Side-chain replacements in a minibinder against prophage minor tail protein Z

The target was prophage minor tail protein Z (GPZ) from Hyphomicrobiales.

Target sequence: MRVTVTVGPGAAAFAAGLAALPPKAQRAMVEGLNEGGDKTRTPVRRDLRDQTDVKAYGSIVKRTDTKRAHPGKLSYEILGTGKGMPILEFRVSAGVRRPVTATPWGVAHTFARSFKTSGQGLLRARLGPGRMPIRALYGPSVAKEIVKDRTAAHFLADAAPRVEAAVMKRLARILP

Starting binder: MSRRERRALRRAQRRARREARRIAAALPNPSVRLVFQLIPNGLFPGFEIEHRGRRWFVGVPVD

Predicted starting complex, target first:
């Protein structure tokens, strides 16, 4: 099922207008999309780190892939990927204490029956009274967080002006 | 853009965010993209949600 909120008739003229663009104008649009997109990606990543409170910015970077515009694809995409981030990527209680306390979303939470495993960077927990089964514990998912709160609001409000400015700058250089 | 048009855009943006969040929250491991597309009269920013080959796009065109 596809859900779309559309303002005005602009979408109806889309295919015809794009096919008529000169090659220089198409290149200006591709380059402007990519410049404005890159300028939008940085605040998106910062918002995601602040929103999840994961320790390292790199945890967000590796879960936010970019698909850039090119001739034939006049769109820029920021892909939020992955399951939840492993709990040990968040601030955790010091030492070897059990159970472990961590702060996903900046909120302290103690994970019952949890313990750290050496060399793996994972917090695990027993599911019952026996040794097995054991599961790895995860926190916020970048894929779910990217449509929430500040990240989503800033994207919808700010992405278009940034891209428009970058495109218009380049179009101004090629107009008679 | 008129004050009335700006208010309508903000309302549409809030609806789009709520809908995108609702769809993503209902899925166990969705693939989610922030997408902006160039259309003849402007930009079409939105969210694309994908799970097991099904796709939803929730967006608000800006002209």
């Amino acid at each position: 099922m596809r859900v779309t909120v559309t303002v005005g008739p602009g979408a109806a003229a889309f295919a015809a207008g794009l096919a008529a663009l000169p090659p220089k104008a198409q290149r200006a649009m591709v380059e402007g999309l990519n410049e404005g997109g890159d300028k939008t990606r940085t605040p998106v990543r910062r918002d995601l780190r602040d929103q999840t409170d994961v320790k390292a910015y790199g945890s967000i970077v590796k879960r936010t892939d970019t698909k850039r515009a090119h001739p034939g694809k006049l769109s820029y995409e920021i892909l939020g990927t992955g399951k939840g981030m492993p709990i040990l990527e968040f601030r955790v209680s010091a030492g070897v204490r059990r159970p472990v306390t961590a702060t996903p979303w900046g909120v302290a939470h103690t994970f019952a029956r949890s313990f750290k495993t050496s060399g793996q960077g994972l917090l695990r927990a027993r599911l019952g009274p026996g040794r097995m089964p054991i599961r790895a514990l995860y926190g916020p998912s970048v894929a779910k967080e990217i449509v929430k709160d500040r990240t989503a609001a800033h994207f919808l409000a700010d992405a278009a002006p940034r891209v428009e400015a970058a495109v218009m700058k380049r179009l101004a250089r090629i107009l008679p | 853009m008129s004050r009335r048009e700006r208010r309508a855009l903000r309302r549409a943006q809030r609806r789009a965010r709520r809908e995108a969040r609702r769809i993503a929250a209902a899925l166990p491991n969705p693939s989610v993209r922030l997408v902006f597309q160039l259309i003849p009269n402007g930009l079409f920013p939105g969210f694309e949600i994908e799970h097991r080959g099904r796709r939803w796009f929730v967006g608000v065109p800006v002209d």

All structures and outcomes here are computational predictions, and none was tested experimentally.

The first variant, L38->P in the binder's first strand, left predicted affinity about the same. Leucine had rested against target M29, L33 and L74 and made a backbone hydrogen bond with L74. Proline, which has no amide hydrogen, lost that bond but kept the nonpolar contacts and added target L18. Gains here and elsewhere may have offset the loss. The starting design was retained.

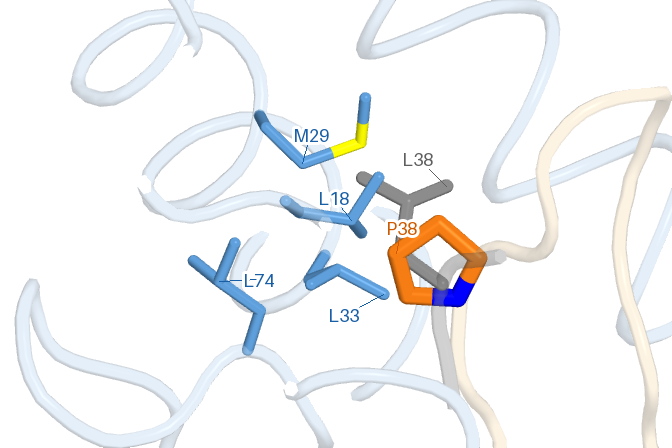
L38->P beside target L18, M29, L33 and L74, with the old side chain gray, the new one orange and target residues blue. Throughout, dashed lines are the polar contacts of just the one model drawn; a bond that most other predictions lack is treated as absent in the text.

P40->L/R54->N/F57->H was predicted to weaken binding greatly and was dropped. Binder P40 had touched target F14 from a loop, F57 had grazed target T4, and R54 had no stable partner. The variant could not be placed reliably on the target, so the contacts cannot say which replacement mattered.

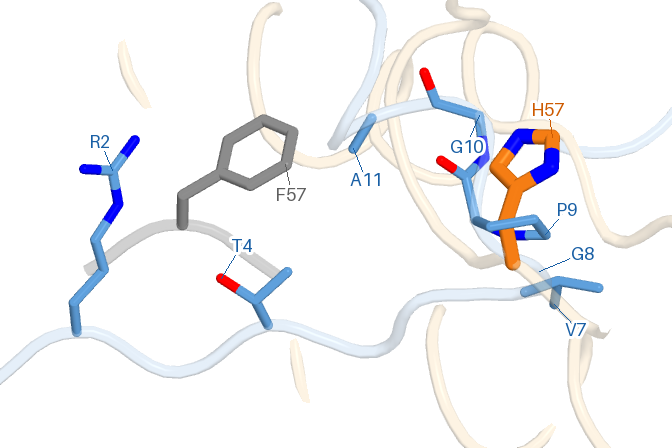
F57->H overlaid on the earlier pose, near target T4, V7, G8 and P9.

With A24->Y in the helix, predicted affinity hardly moved, and alanine stayed. Tyrosine turned a marginal contact with target V147 into a steady one, but binder A20, R21 and L27 lost their respective contacts with target V147, K148 and K144. The larger side chain apparently just redistributed contact.

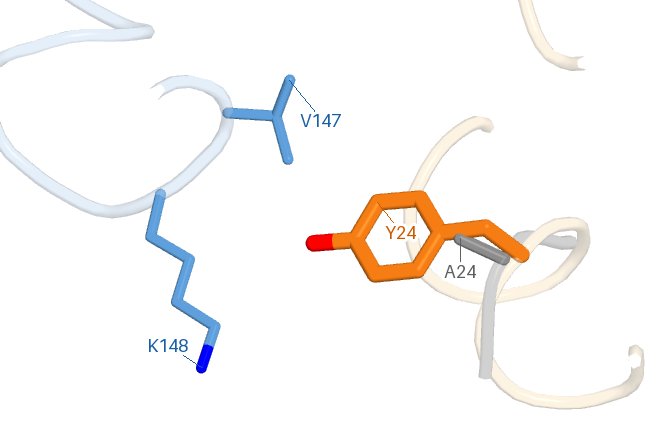
A24->Y near target V147 and K148, with the old binder laid onto the new pose.

L34->R gave a much lower predicted affinity and was rejected. Leucine had sat among target V44, I78, I146 and F155 while its backbone paired with I78. With arginine there was no credible complex, plausibly because those hydrophobic neighbors offer little to compensate a buried charge.

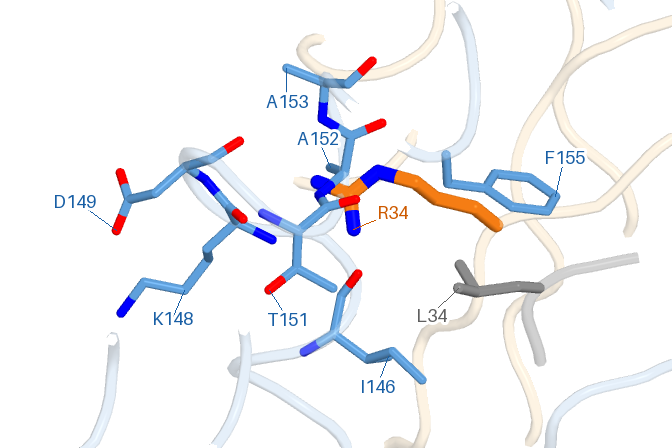
L34->R overlaid on the earlier pose, near target I146, D149, A152 and F155.

Predicted affinity was also far lower for R15->D/I39->Q/F47->R, which found no dependable binding position and was discarded. Binder R15 had lacked a steady contact, I39 had touched target F14, and F47 had covered target V147, A152, F155 and L156. Putting polar or charged groups on those nonpolar surfaces is a likely cause, though no replacement was tested alone.

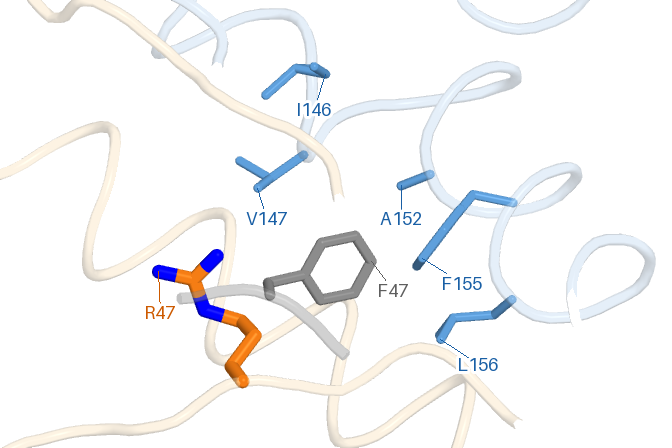
F47->R overlaid on the earlier pose, beside target V147, A152, F155 and L156.

P61->R, in the third strand, was predicted to strengthen binding and became the best design so far. Proline had only brushed target T6, whereas arginine formed a backbone hydrogen bond with target T4. Binder M1 and E5 also reached target M1, and binder R15 reached target V5. The benefit probably came less from the charge than from removing proline, which let the strand pair with the target's N-terminal segment.

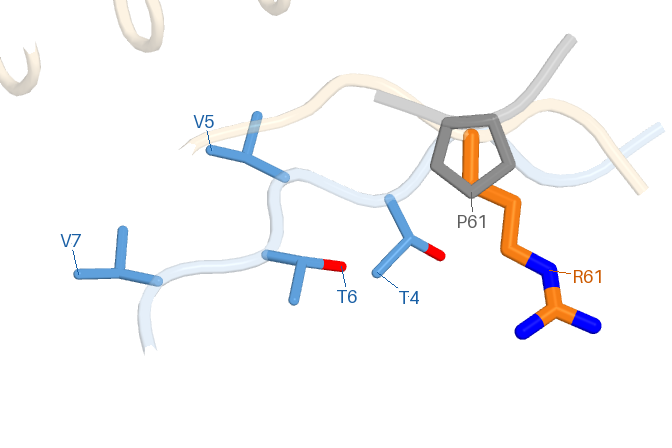
P61->R alongside target T4, V5, T6 and V7.

Adding L9->F/F36->L/L38->M gave a higher predicted affinity, and all three were carried forward. In the helix, position 9 lost its faint contact with target V3. Binder L36 kept the backbone bond to target Y76 and touched F155 and A159, but gave up the ring's contacts with target L33, A160 and V163. Binder M38 preserved leucine's contacts and backbone bond while extending to target L18. Flexible methionine may fit that hydrophobic patch better, but this comparison alone could not assign credit.

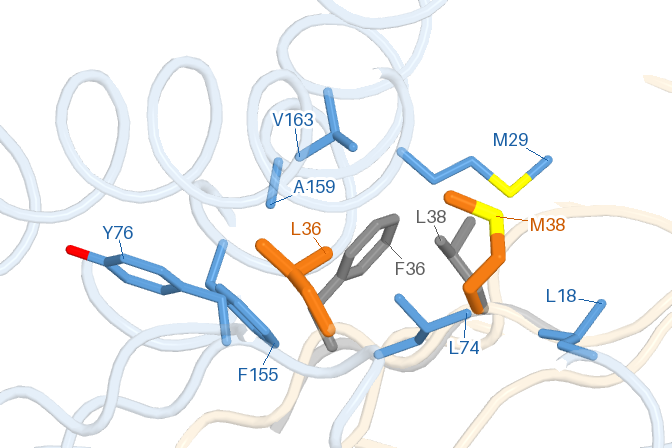
F36->L/L38->M among target L18, M29, L74, Y76, F155 and A159.

M38->P lowered predicted affinity, so methionine stayed. Proline still touched target L18, M29 and L74, but lost L33 and the backbone bond to L74. Losing that bond had been tolerated when proline replaced leucine, which suggests that methionine's side chain supplied something neither of the others did.

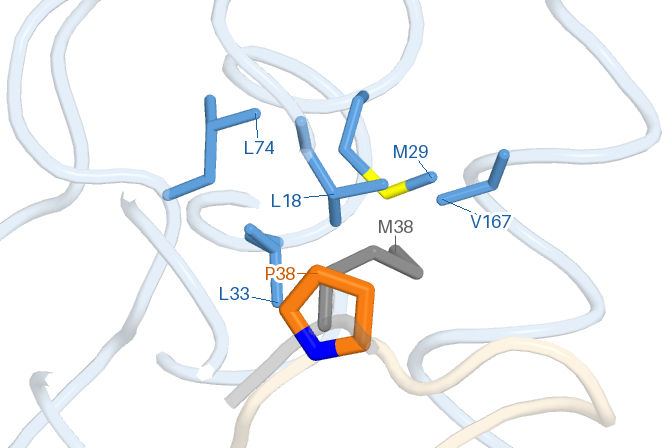
M38->P with target L18, M29, L33, L74 and V167.

P28->G/L34->Y/F57->L was predicted to weaken binding substantially and was set aside. Glycine lost a slight loop contact with target K144. Binder Y34 kept leucine's partners and added hydrogen bonds to the backbone of target I146 and A152, while binder L57 paired with target G8 and touched G10 and F14. The helix gained salt bridges to target D149 but lost contacts with V147 and K148. These contacts do not readily explain so large a drop. Crowding by tyrosine or a looser glycine loop could have contributed.

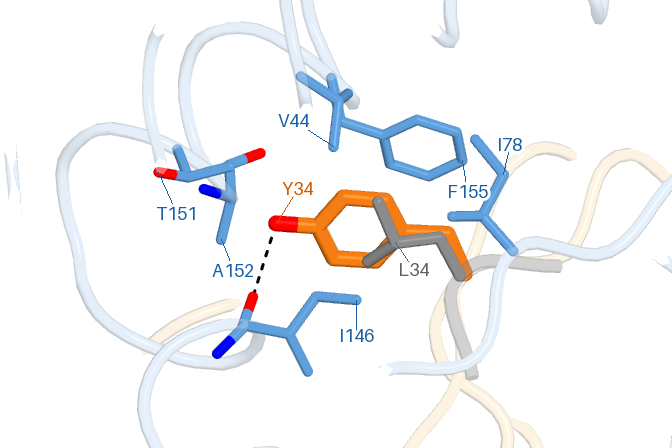
L34->Y among target V44, I78, I146, T151, A152 and F155.

The double reversion F9->L/L36->F raised predicted affinity and became the best design so far. Binder L9 merely grazed target V3, but F36 spread across target T40, Y76, F155, A159, A160 and V163, making the ring the likelier contributor. Binder M38 also reached target V167. This design differed from the P61->R variant only by L38->M, so methionine was beneficial by itself, and the pair that first accompanied it had been a net cost.

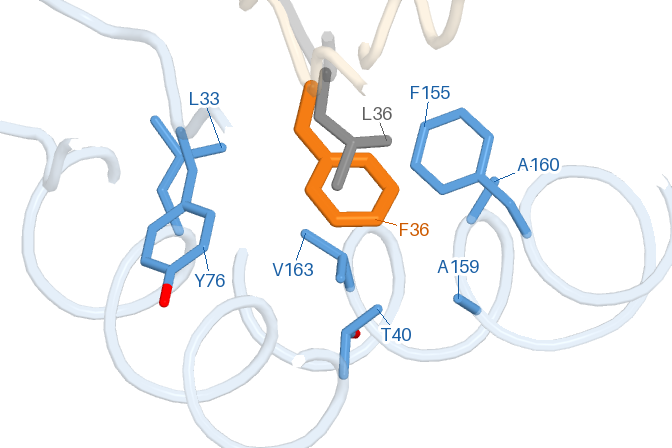
L36->F surrounded by target T40, Y76, F155, A159, A160 and V163.

V62->I made no appreciable difference to predicted affinity and was not kept. Near the binder's C-terminus, both side chains lay against target M1, and the extra carbon found no new partner.

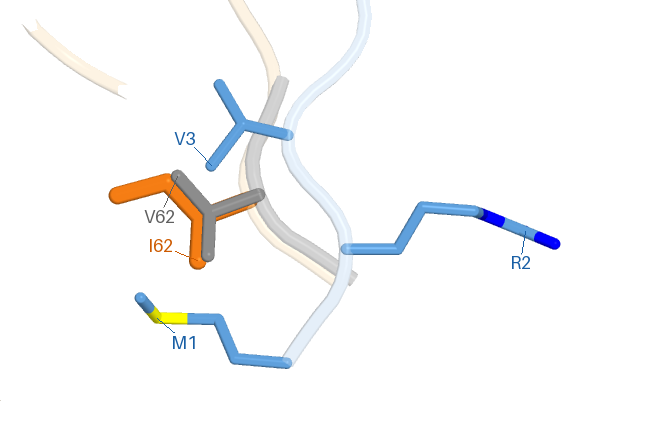
V62->I next to target M1, R2 and V3.

For I39->T/F57->L, predicted affinity was essentially unchanged, and neither was adopted. Threonine still touched target F14. Leucine kept phenylalanine's contacts with target G10, A11 and F14, while its backbone bond shifted from target G8 to T6. That tolerance makes F57->L a less likely cause of the earlier drop with P28->G and L34->Y.

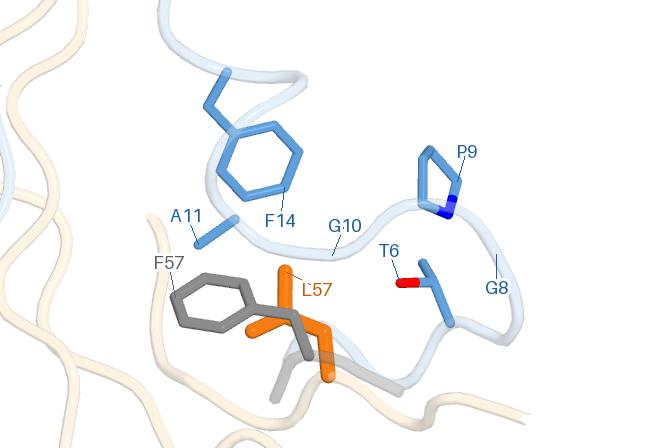
F57->L near target T6, G8, G10, A11 and F14.

E48->V in the second strand was predicted to leave binding about as strong, and glutamate remained. It had touched target G10 and hydrogen-bonded to the backbone of A11, while valine made no lasting contact. That polar interaction may have been worth little in competition with water.

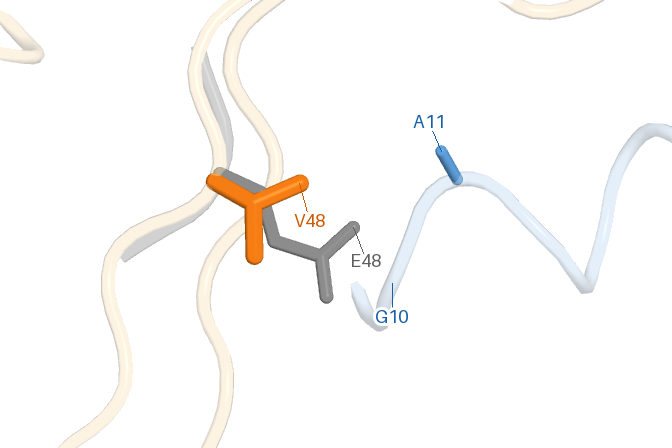
E48->V beside target G10 and A11.

Predicted affinity held level with V58->Q, which was not carried forward. Valine had leaned on target V7, and glutamine only skimmed target V5, T6 and V7. This stretch of the third strand may depend more on backbone pairing than on side-chain identity.

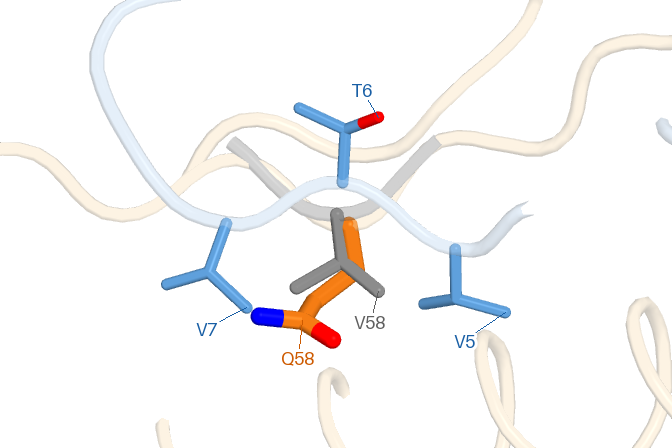
V58->Q alongside target V5, T6 and V7.

F36->H/P40->M brought predicted affinity far lower and was rejected, with no trustworthy bound arrangement. Binder F36 had filled the largely nonpolar site around target Y76, F155 and V163, where smaller, more polar histidine probably fits poorly. Binder P40 had touched target G17 and L18 and may also have shaped its loop. Both variants that removed this proline fared badly, but neither isolated it.

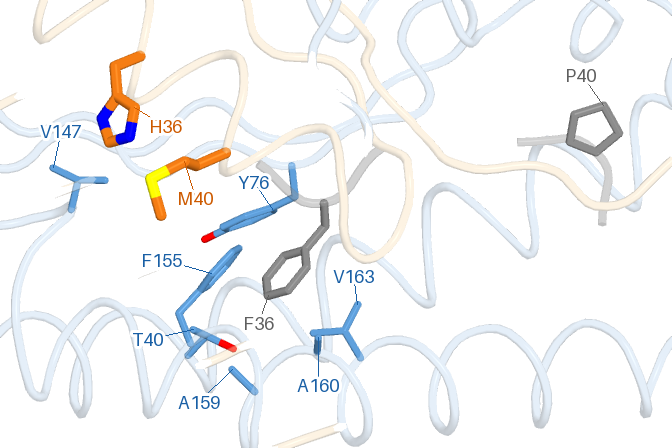
F36->H/P40->M overlaid on the earlier pose, with target T40, Y76, F155 and V163.

A20->G/R21->L/L27->K was predicted to weaken binding sharply and was dropped. No well-defined complex emerged. Binder R21 had lain against target V147 and K148, while A20 and L27 had only faint contacts with target V147 and K144, respectively. Such modest contacts hardly account for the result. Glycine in the helix or lysine in place of a nonpolar loop residue might have disturbed the binder's own fold.

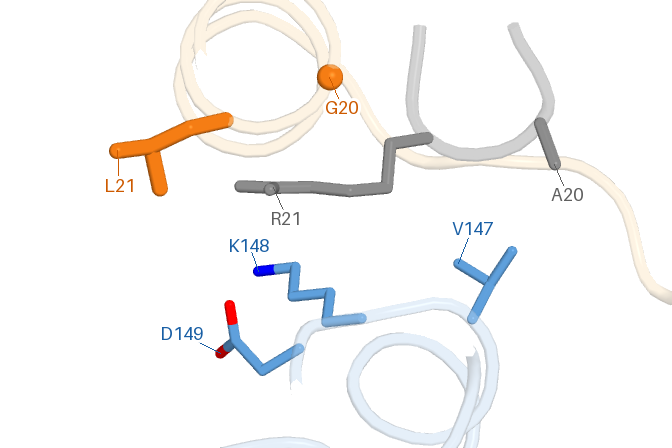
A20->G/R21->L overlaid on the earlier pose, near target V147, K148 and D149.

With R33->Q/V35->Q, predicted affinity was much lower, and the original residues stayed. Binder R33 had formed a salt bridge with target E77 and touched L79, and binder V35 had also rested on E77. The variant had no reliable placement. It removed both a complementary charge and a strand-favoring, beta-branched residue, either of which could have supported pairing with the target.

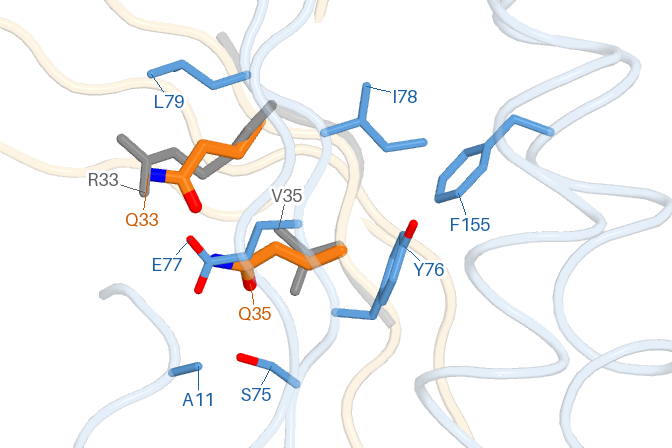
R33->Q/V35->Q near target S75, Y76, E77, I78 and L79.

R21->W/P30->D also gave a far lower predicted affinity and was discarded. Tryptophan kept arginine's contact with target K148 but lost V147. Aspartate lost proline's contact with target K144 and only just reached A143, forming no salt bridge with the lysine. Losing a rigid residue just before the first strand may have mattered, although these small contact changes leave the cause uncertain.

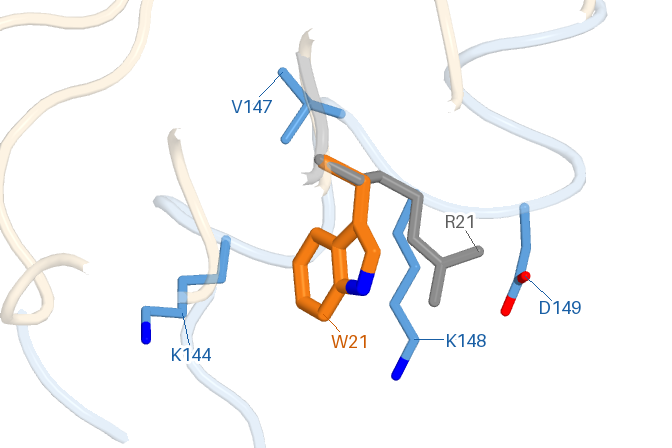
R21->W beside target K144, V147, K148 and D149.

P45->I in the second strand had little effect on predicted affinity, so proline was retained. Isoleucine kept the contacts with target F155, L156 and A160 and added A159, amid small gains and losses along the binder's first strand. Either nonpolar side chain seemed adequate against this target helix.

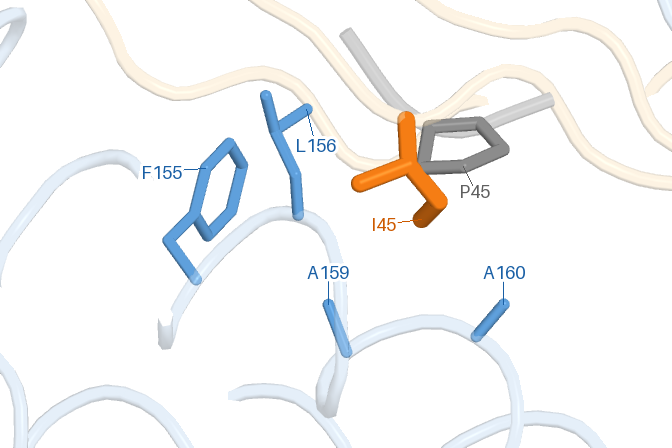
P45->I against target F155, L156, A159 and A160.

The best design overall carried L38->M/P61->R. Its predicted affinity was much higher than that of the starting binder, and its interface was modelled with confidence.

Final binder: MSRRERRALRRAQRRARREARRIAAALPNPSVRLVFQMIPNGLFPGFEIEHRGRRWFVGVRVD

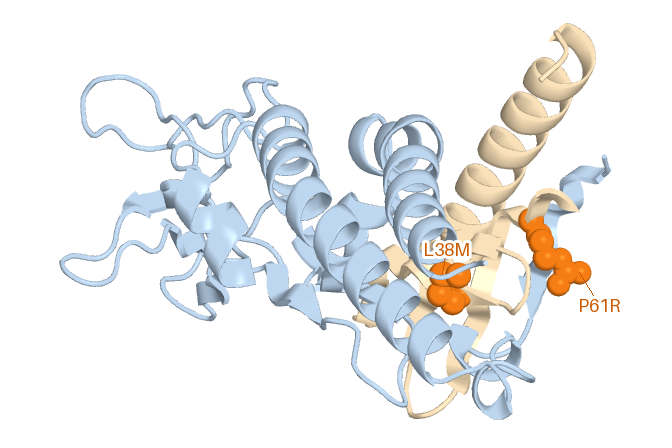
The final complex, with the target pale blue, the binder pale orange and the side chains from L38->M/P61->R as orange spheres.

The predictions favored a binder that paired backbones with the target in two places. Binder V32, L34, F36 and M38 bonded to target G80, I78, Y76 and L74, while binder F57, G59, R61 and D63 bonded to target G8, T6, T4 and R2. Position 61 did better with arginine than proline, probably because its backbone could join that pairing.

The preferred side chains on the first strand's packing face were hydrophobic: leucine at 34, phenylalanine at 36 and methionine at 38. Binder F47 and a nonpolar residue at 45 covered the target helix around F155 and L156, and binder R33, beside V35, complemented target E77. Binder positions 24, 48, 58 and 62 tolerated the replacements tried without benefit. The predictions argued most directly against arginine at 34 and against trading M38 for proline. With less certainty, because the replacements came in groups, they also discouraged tyrosine at 34, polar residues at 36 or 47, and giving up R21, R33, V35 or the loop prolines at 28, 30 and 40.